Engineer: How does a small helical binder cover a surface where greasy and aromatic side chains are interrupted by charges? The target is a transmembrane protein from Plasmodium falciparum, possibly just one domain of it.

Target: MYCFVVNYVQMCKTIVLEILKYLIIIKVLNHITTQNQNKTIIQMKNYTYNKILYFYSFTYFVCYTNILYL

Starting minibinder: MSKAERMFKAQLRMEIKMIEEAIELLKMIAKILRENIKKNKGDKKKVKGYKKDLKEVERIIKEDKEIVKEDKKQLAQ

Predicted complex (target, then binder):
């Protein structure tokens, strides 16, 4: 049981770090957008925001269901 | 296999999928950056900015590929 707690904590850390990487990607996409606005770049920005939300929700789910339950 | 192990592996598969999707997005962004560098080769400021961005994106792709590789190893044990 406790060995799985360590693994879940590592998984949560990985997901949080991934969210931070997506913030860097938003910065890059904003830089590209200021030079050239097109539909593809706007779609990528929307997709990236949705991924941030999914990562955040998944982190909450993993932390809630496994750390608190143990 | 225990219930706890099955839940952990299911969540690990979801993490792998989420990161693999991120890698595909990053590859598309890298392609756009490379195209922009080519299109703007006469504008040193734009090229420098795009190359800096591309280096960051390529670093993140490399890091994410390592995470997926390690996660897949853990999933297989």
């Amino acid at each position: 049981m406790y060995c799985f707690v360590v693994n879940y904590v590592q998984m949560c850390k990985t997901i949080v770090l991934e969210i931070l990487k997506y913030l860097i990607i938003i910065k890059v996409l904003n830089h590209i957008t200021t030079q050239n606005q097109n539909k593809t770049i706007i779609q990528m920005k929307n997709y990236t925001y949705n991924k941030i939300l999914y990562f955040y929700s998944f982190t909450y789910f993993v932390c809630y269901t496994n750390i608190l339950y143990l | 296999m225990s219930k706890a192990e099955r839940m952990f592996k299911a969540q690990l598969r979801m993490e792998i999928k989420m990161i693999e999707e991120a890698i595909e997005l990053l590859k598309m962004i890298a392609k756009i950056l490379r195209e922009n560098i080519k299109k703007n080769k006469g504008d040193k400021k734009k090229v420098k900015g795009y190359k800096k961005d591309l280096k960051e994106v390529e670093r993140i792709i490399k890091e994410d590929k390592e995470i997926v590789k390690e996660d897949k190893k853990q999933l297989a044990q």

Analyst: The structures are predictions, and every binding change is computed from them rather than measured.

Engineer: What does M7Q+D64S do to the binder?

Analyst: It is predicted to diminish binding sharply. Binder M7 only grazes the target, while D64, in the second helix, forms a salt bridge with target K21 despite the like-charged target E18 nearby. Losing that bridge may matter, but this design cannot be placed reliably on the target. The start remains the running best.

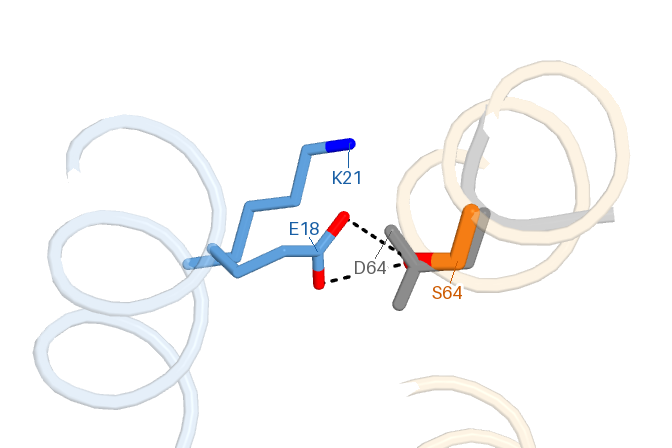
D64S beside target E18 and K21, with the old side chain gray, the new one orange and target residues blue. Only one of the repeated predictions is pictured each time, with dashes for its possible hydrogen bonds; the text goes by what most predictions agree on, which may be fewer bonds.

Engineer: And E15L+M18Q, in the first helix?

Analyst: That pair is predicted to boost binding and becomes the running best. Glutamate 15 touches target T14, whereas leucine also reaches target I15 and F58. Glutamine 18 gives up methionine's contact with target F58, keeps target Y54 and F55, and hydrogen-bonds to target K51. Each plausibly matches the polarity of its surroundings better, though neither can be credited alone.

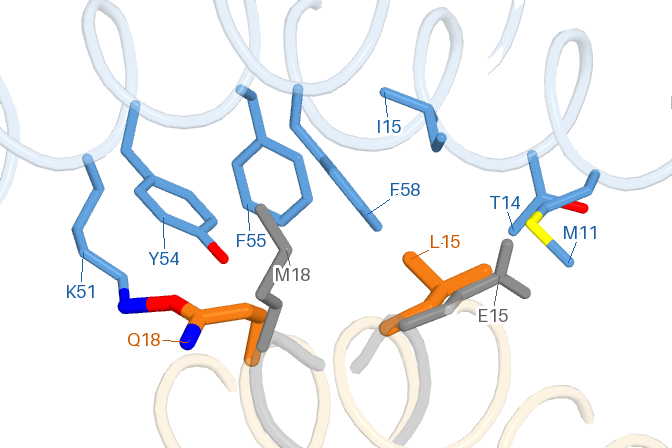
E15L+M18Q among target T14, I15, K51, Y54, F55 and F58.

Engineer: What about shortening two acids with E5D+E63D?

Analyst: Predicted binding holds steady, so neither is kept. Position 5 loses its contact with target F4, while aspartate 63 still pairs with target K21, suggesting that this bridge tolerates either length.

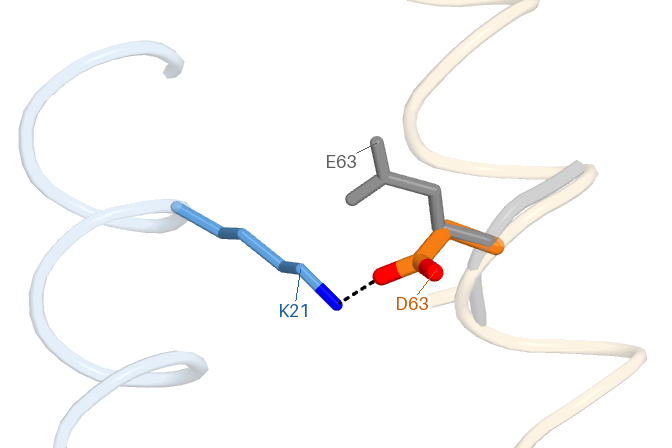
E63D beside target K21.

Engineer: How does M14I+R59L fare?

Analyst: Modelled binding barely moves, and the running best stands. Isoleucine 14 rests against target F58 as methionine does. Arginine 59 only brushes target I24, and leucine finds no lasting partner.

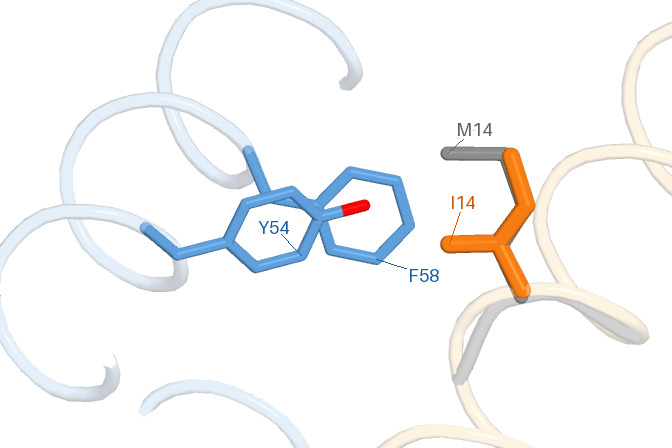
M14I with target Y54 and F58.

Engineer: And G49E+Q74N?

Analyst: No real change is predicted, so both are dropped. Glutamate 49 hydrogen-bonds to target H31, which glycine hardly reaches, but shortening glutamine 74 loses a hydrogen bond to target N7. The effects may cancel.

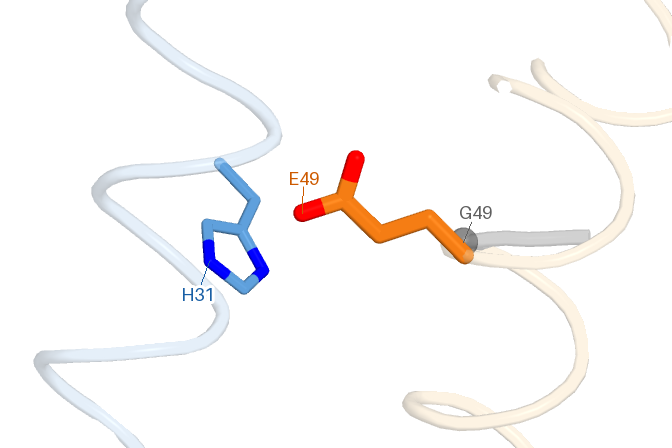
G49E next to target H31.

Engineer: What happens with S2R+A4F, near the binder's amino terminus?

Analyst: Binding is expected to stay level, and the pair is set aside. Loop position 2 goes from grazing target F4 to no stable contact. The new ring at position 4 meets target F4 and Y69, where alanine makes little contact, yet brings no evident benefit.

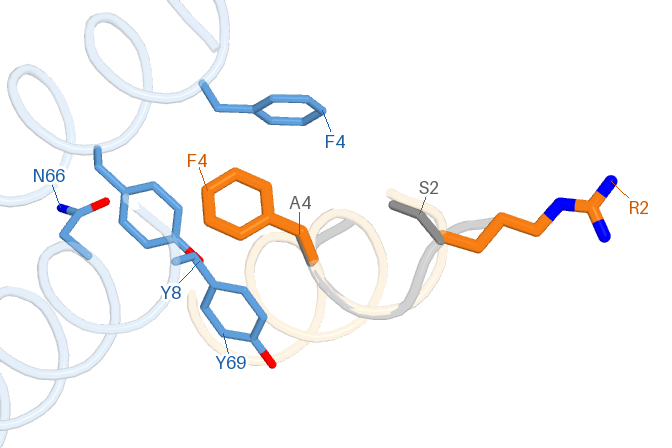
S2R+A4F near target F4, Y8, N66 and Y69.

Engineer: And A4Y+R59V?

Analyst: The prediction is again flat, leaving the running best in place. Tyrosine 4 lies against target F4 and Y69 and hydrogen-bonds to the latter's backbone, while valine 59 loses arginine's faint contact. Extra contacts at this end may be worth little.

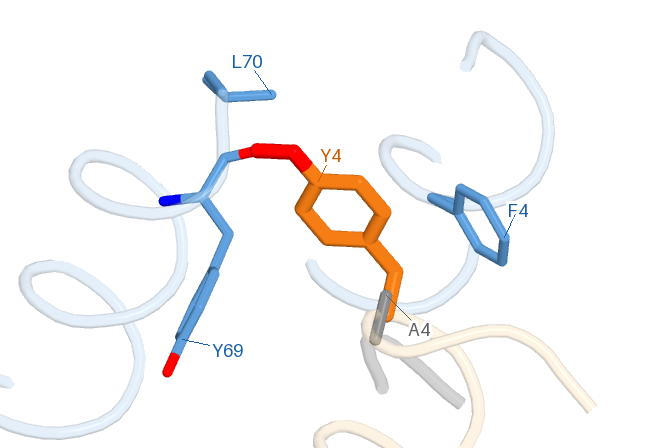
A4Y with target F4, Y69 and L70.

Engineer: What does K46L+Y50F do in the second helix?

Analyst: A boost in binding is predicted, and both substitutions carry forward. Leucine 46 stays against target Q35 without lysine's hydrogen bond. Phenylalanine 50 keeps tyrosine's contacts with target H31 and Q35 and adds target I32. Shedding a charge and a hydroxyl may make this patch cheaper to bury.

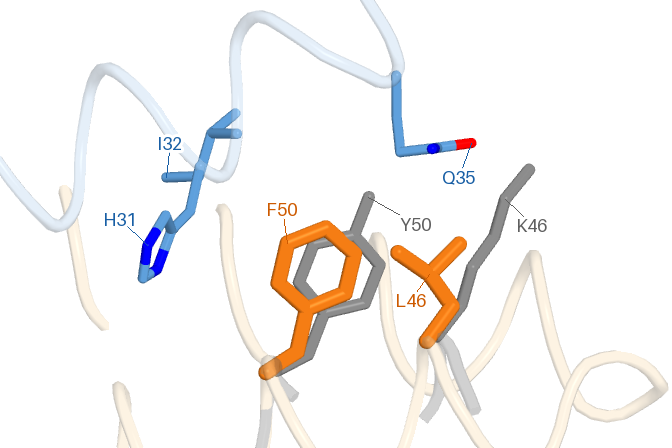
K46L+Y50F beside target H31, I32 and Q35.

Engineer: How about E5R+I29W+V57P?

Analyst: This design is predicted to diminish binding and is discarded. Arginine 5 loosens the contact with target F4. Tryptophan 29 extends beyond isoleucine's partner, target L29, to target I32, I41, M44 and T48. Position 57 shifts from target V28 to I25. Proline lacks the backbone hydrogen a helix needs and may distort it, though tryptophan's bulk could also contribute.

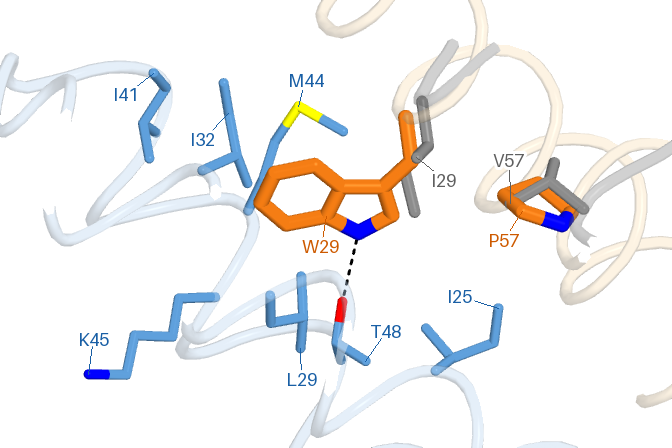
I29W+V57P among target I25, L29, I32, I41, M44 and T48.

Engineer: And L15F+E63A?

Analyst: Binding is predicted to diminish, so the running best is unchanged. Phenylalanine 15 keeps target T14, I15 and F55 but loses leucine's contact with target F58. Alanine 63 cannot form the salt bridge to target K21. Either loss could be responsible.

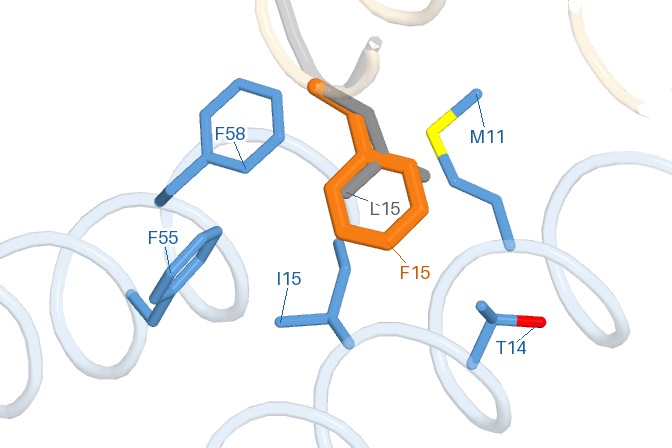
L15F with target T14, I15, F55 and F58.

Engineer: What comes of I32E+N40S?

Analyst: It is neutral for predicted binding and is not adopted. Binder position 32 trades target I32 for I41 while keeping target M44, perhaps through glutamate's nonpolar stem. Serine 40 loses only a glancing contact with target Q35.

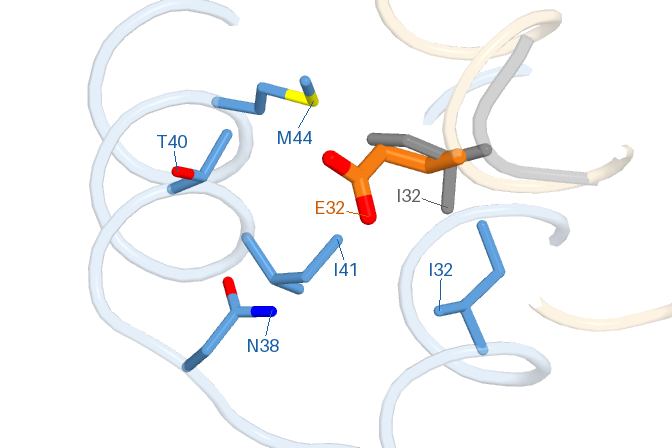
Binder I32E near target I32, I41 and M44.

Engineer: And M7I+A22F+L25Q?

Analyst: Computed binding stays about the same, and none is retained. Isoleucine 7 loses target Y69, while phenylalanine 22 adds target K21 and I25 to alanine's contact with target Y22. Glutamine 25 exchanges leucine's packing against target I25 and M44 for hydrogen bonds to target T48 and the M44 backbone. Gains and losses may balance.

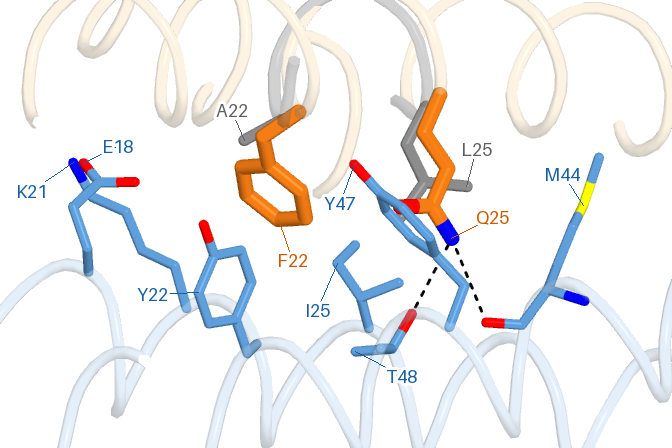
A22F+L25Q among target K21, Y22, I25, M44, Y47 and T48.

Engineer: What about F50I+D53F?

Analyst: Together they are predicted to diminish binding greatly, and the running best stays. Isoleucine 50 scarcely reaches target H31 and abandons target I32 and Q35. Phenylalanine 53 touches target K27, V28 and H31 but lacks aspartate's hydrogen bond to that histidine. A ring at 53 apparently cannot make up for these losses.

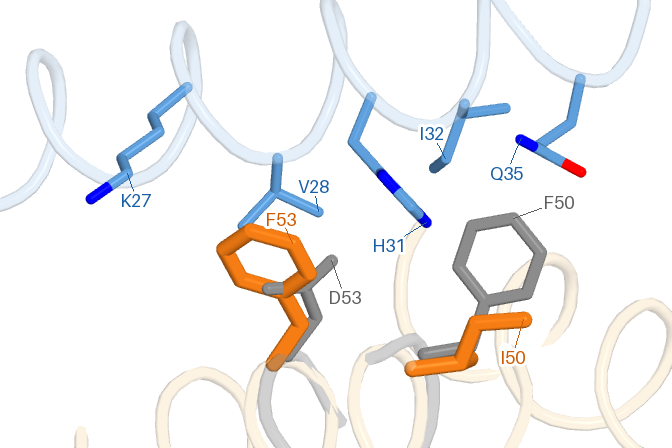
F50I+D53F beside target K27, V28, H31, I32 and Q35.

Engineer: How does L26V+D64G do?

Analyst: Diminished binding is predicted, so it is left behind. Valine 26 touches target I25 as leucine does. Glycine 64 loses the bridge to target K21, and the bridge from binder E63 disappears too. Lost charge pairing is a plausible cause, as is glycine's tendency to loosen helices.

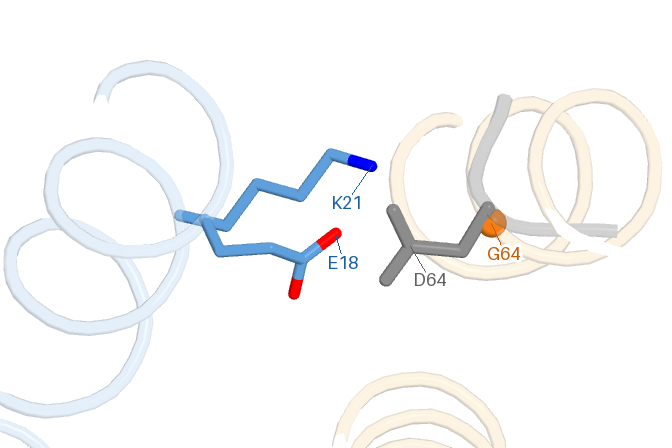
D64G near target E18 and K21.

Engineer: And L33I+E63L?

Analyst: This too is predicted to diminish binding, and neither is kept. Isoleucine 33 holds target I32 but loses target V28, and leucine 63 has no charge to offer target K21. Every design removing an acid at 63 or 64 fares worse, although each carries another substitution.

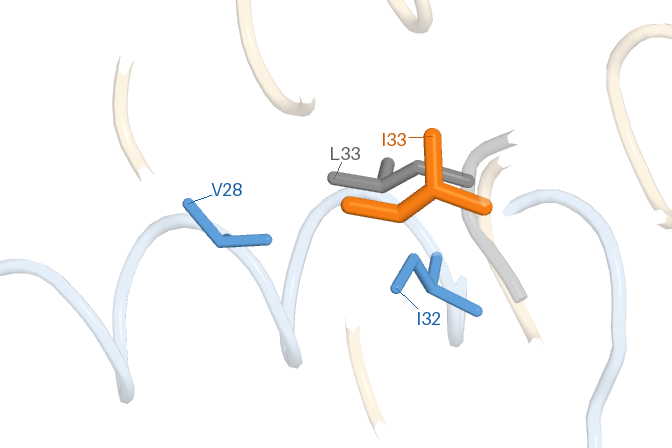
L33I with target V28 and I32.

Engineer: What does L25F+L26A+I29V do?

Analyst: It is predicted to boost binding and becomes the running best. Phenylalanine 25 has leucine's partners, target I25, M44 and Y47. Alanine 26 releases target I25, which binder I60 now reaches, and valine 29 retreats from target L29. Smaller neighbours might let the ring settle, but the contacts do not clearly explain the gain.

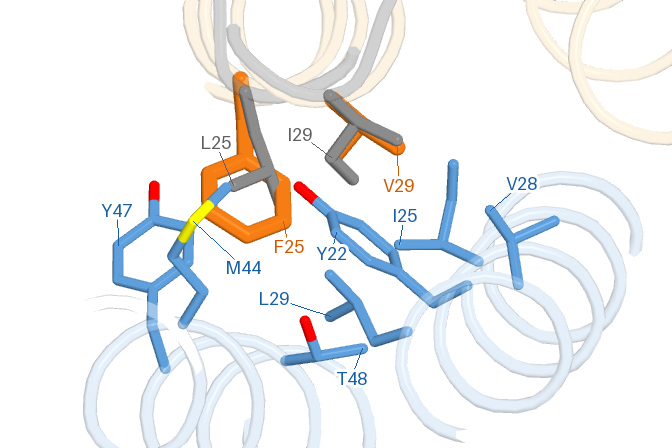
L25F+I29V among target I25, V28, L29, M44 and Y47.

Engineer: And M7I+F25Q+D53Y?

Analyst: These are predicted to diminish binding and are dropped. Isoleucine 7 keeps target Y69 but loses target T65. Glutamine 25 again swaps nonpolar packing for hydrogen bonds to target T48 and the M44 backbone. Tyrosine 53 gains target K27 but forfeits the hydrogen bond to target H31. Any of these losses could matter.

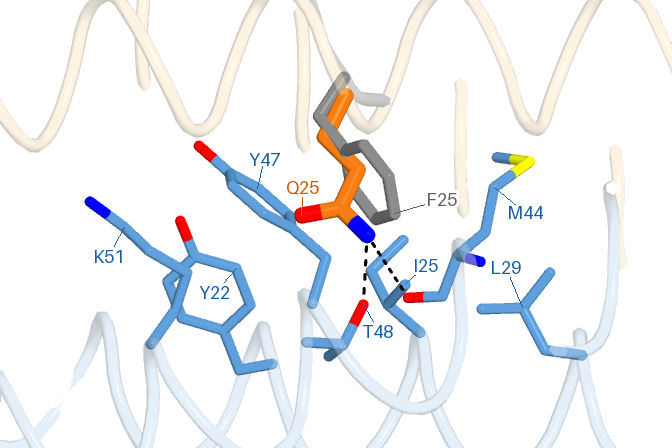
F25Q with target I25, M44, Y47 and T48.

Engineer: Which design is best overall?

Analyst: The one carrying E15L+M18Q+L25F+L26A+I29V+K46L+Y50F, which has a confidently modelled interface and is predicted to boost binding greatly over the start.

Final design: MSKAERMFKAQLRMLIKQIEEAIEFAKMVAKILRENIKKNKGDKKLVKGFKKDLKEVERIIKEDKEIVKEDKKQLAQ

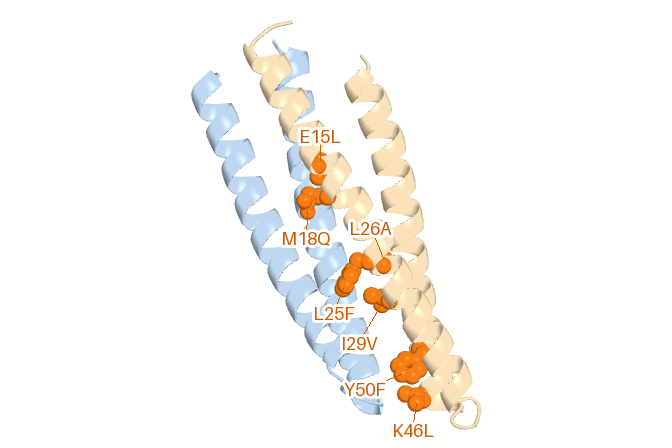
The final complex, with the target pale blue, the binder pale orange and side chains that differ from the start as orange spheres.

Engineer: So what does this target want from a binder?

Analyst: On the first helix, the predictions favor leucine at 15 against target I15 and F58, glutamine at 18 by target K51, and phenylalanine at 25 against target I25, M44 and Y47, with small neighbours at 26 and 29. On the second, they favor leucine at 46 and phenylalanine at 50 around target H31, I32 and Q35, aspartate at 53 for target H31, and acids at 63 and 64 for target K21. These preferences are inferred from grouped substitutions. The predictions argue against removing those acids, putting proline or glycine at 57 or 64 respectively, or placing a ring at 53, and they show little reward for extra bulk at position 4.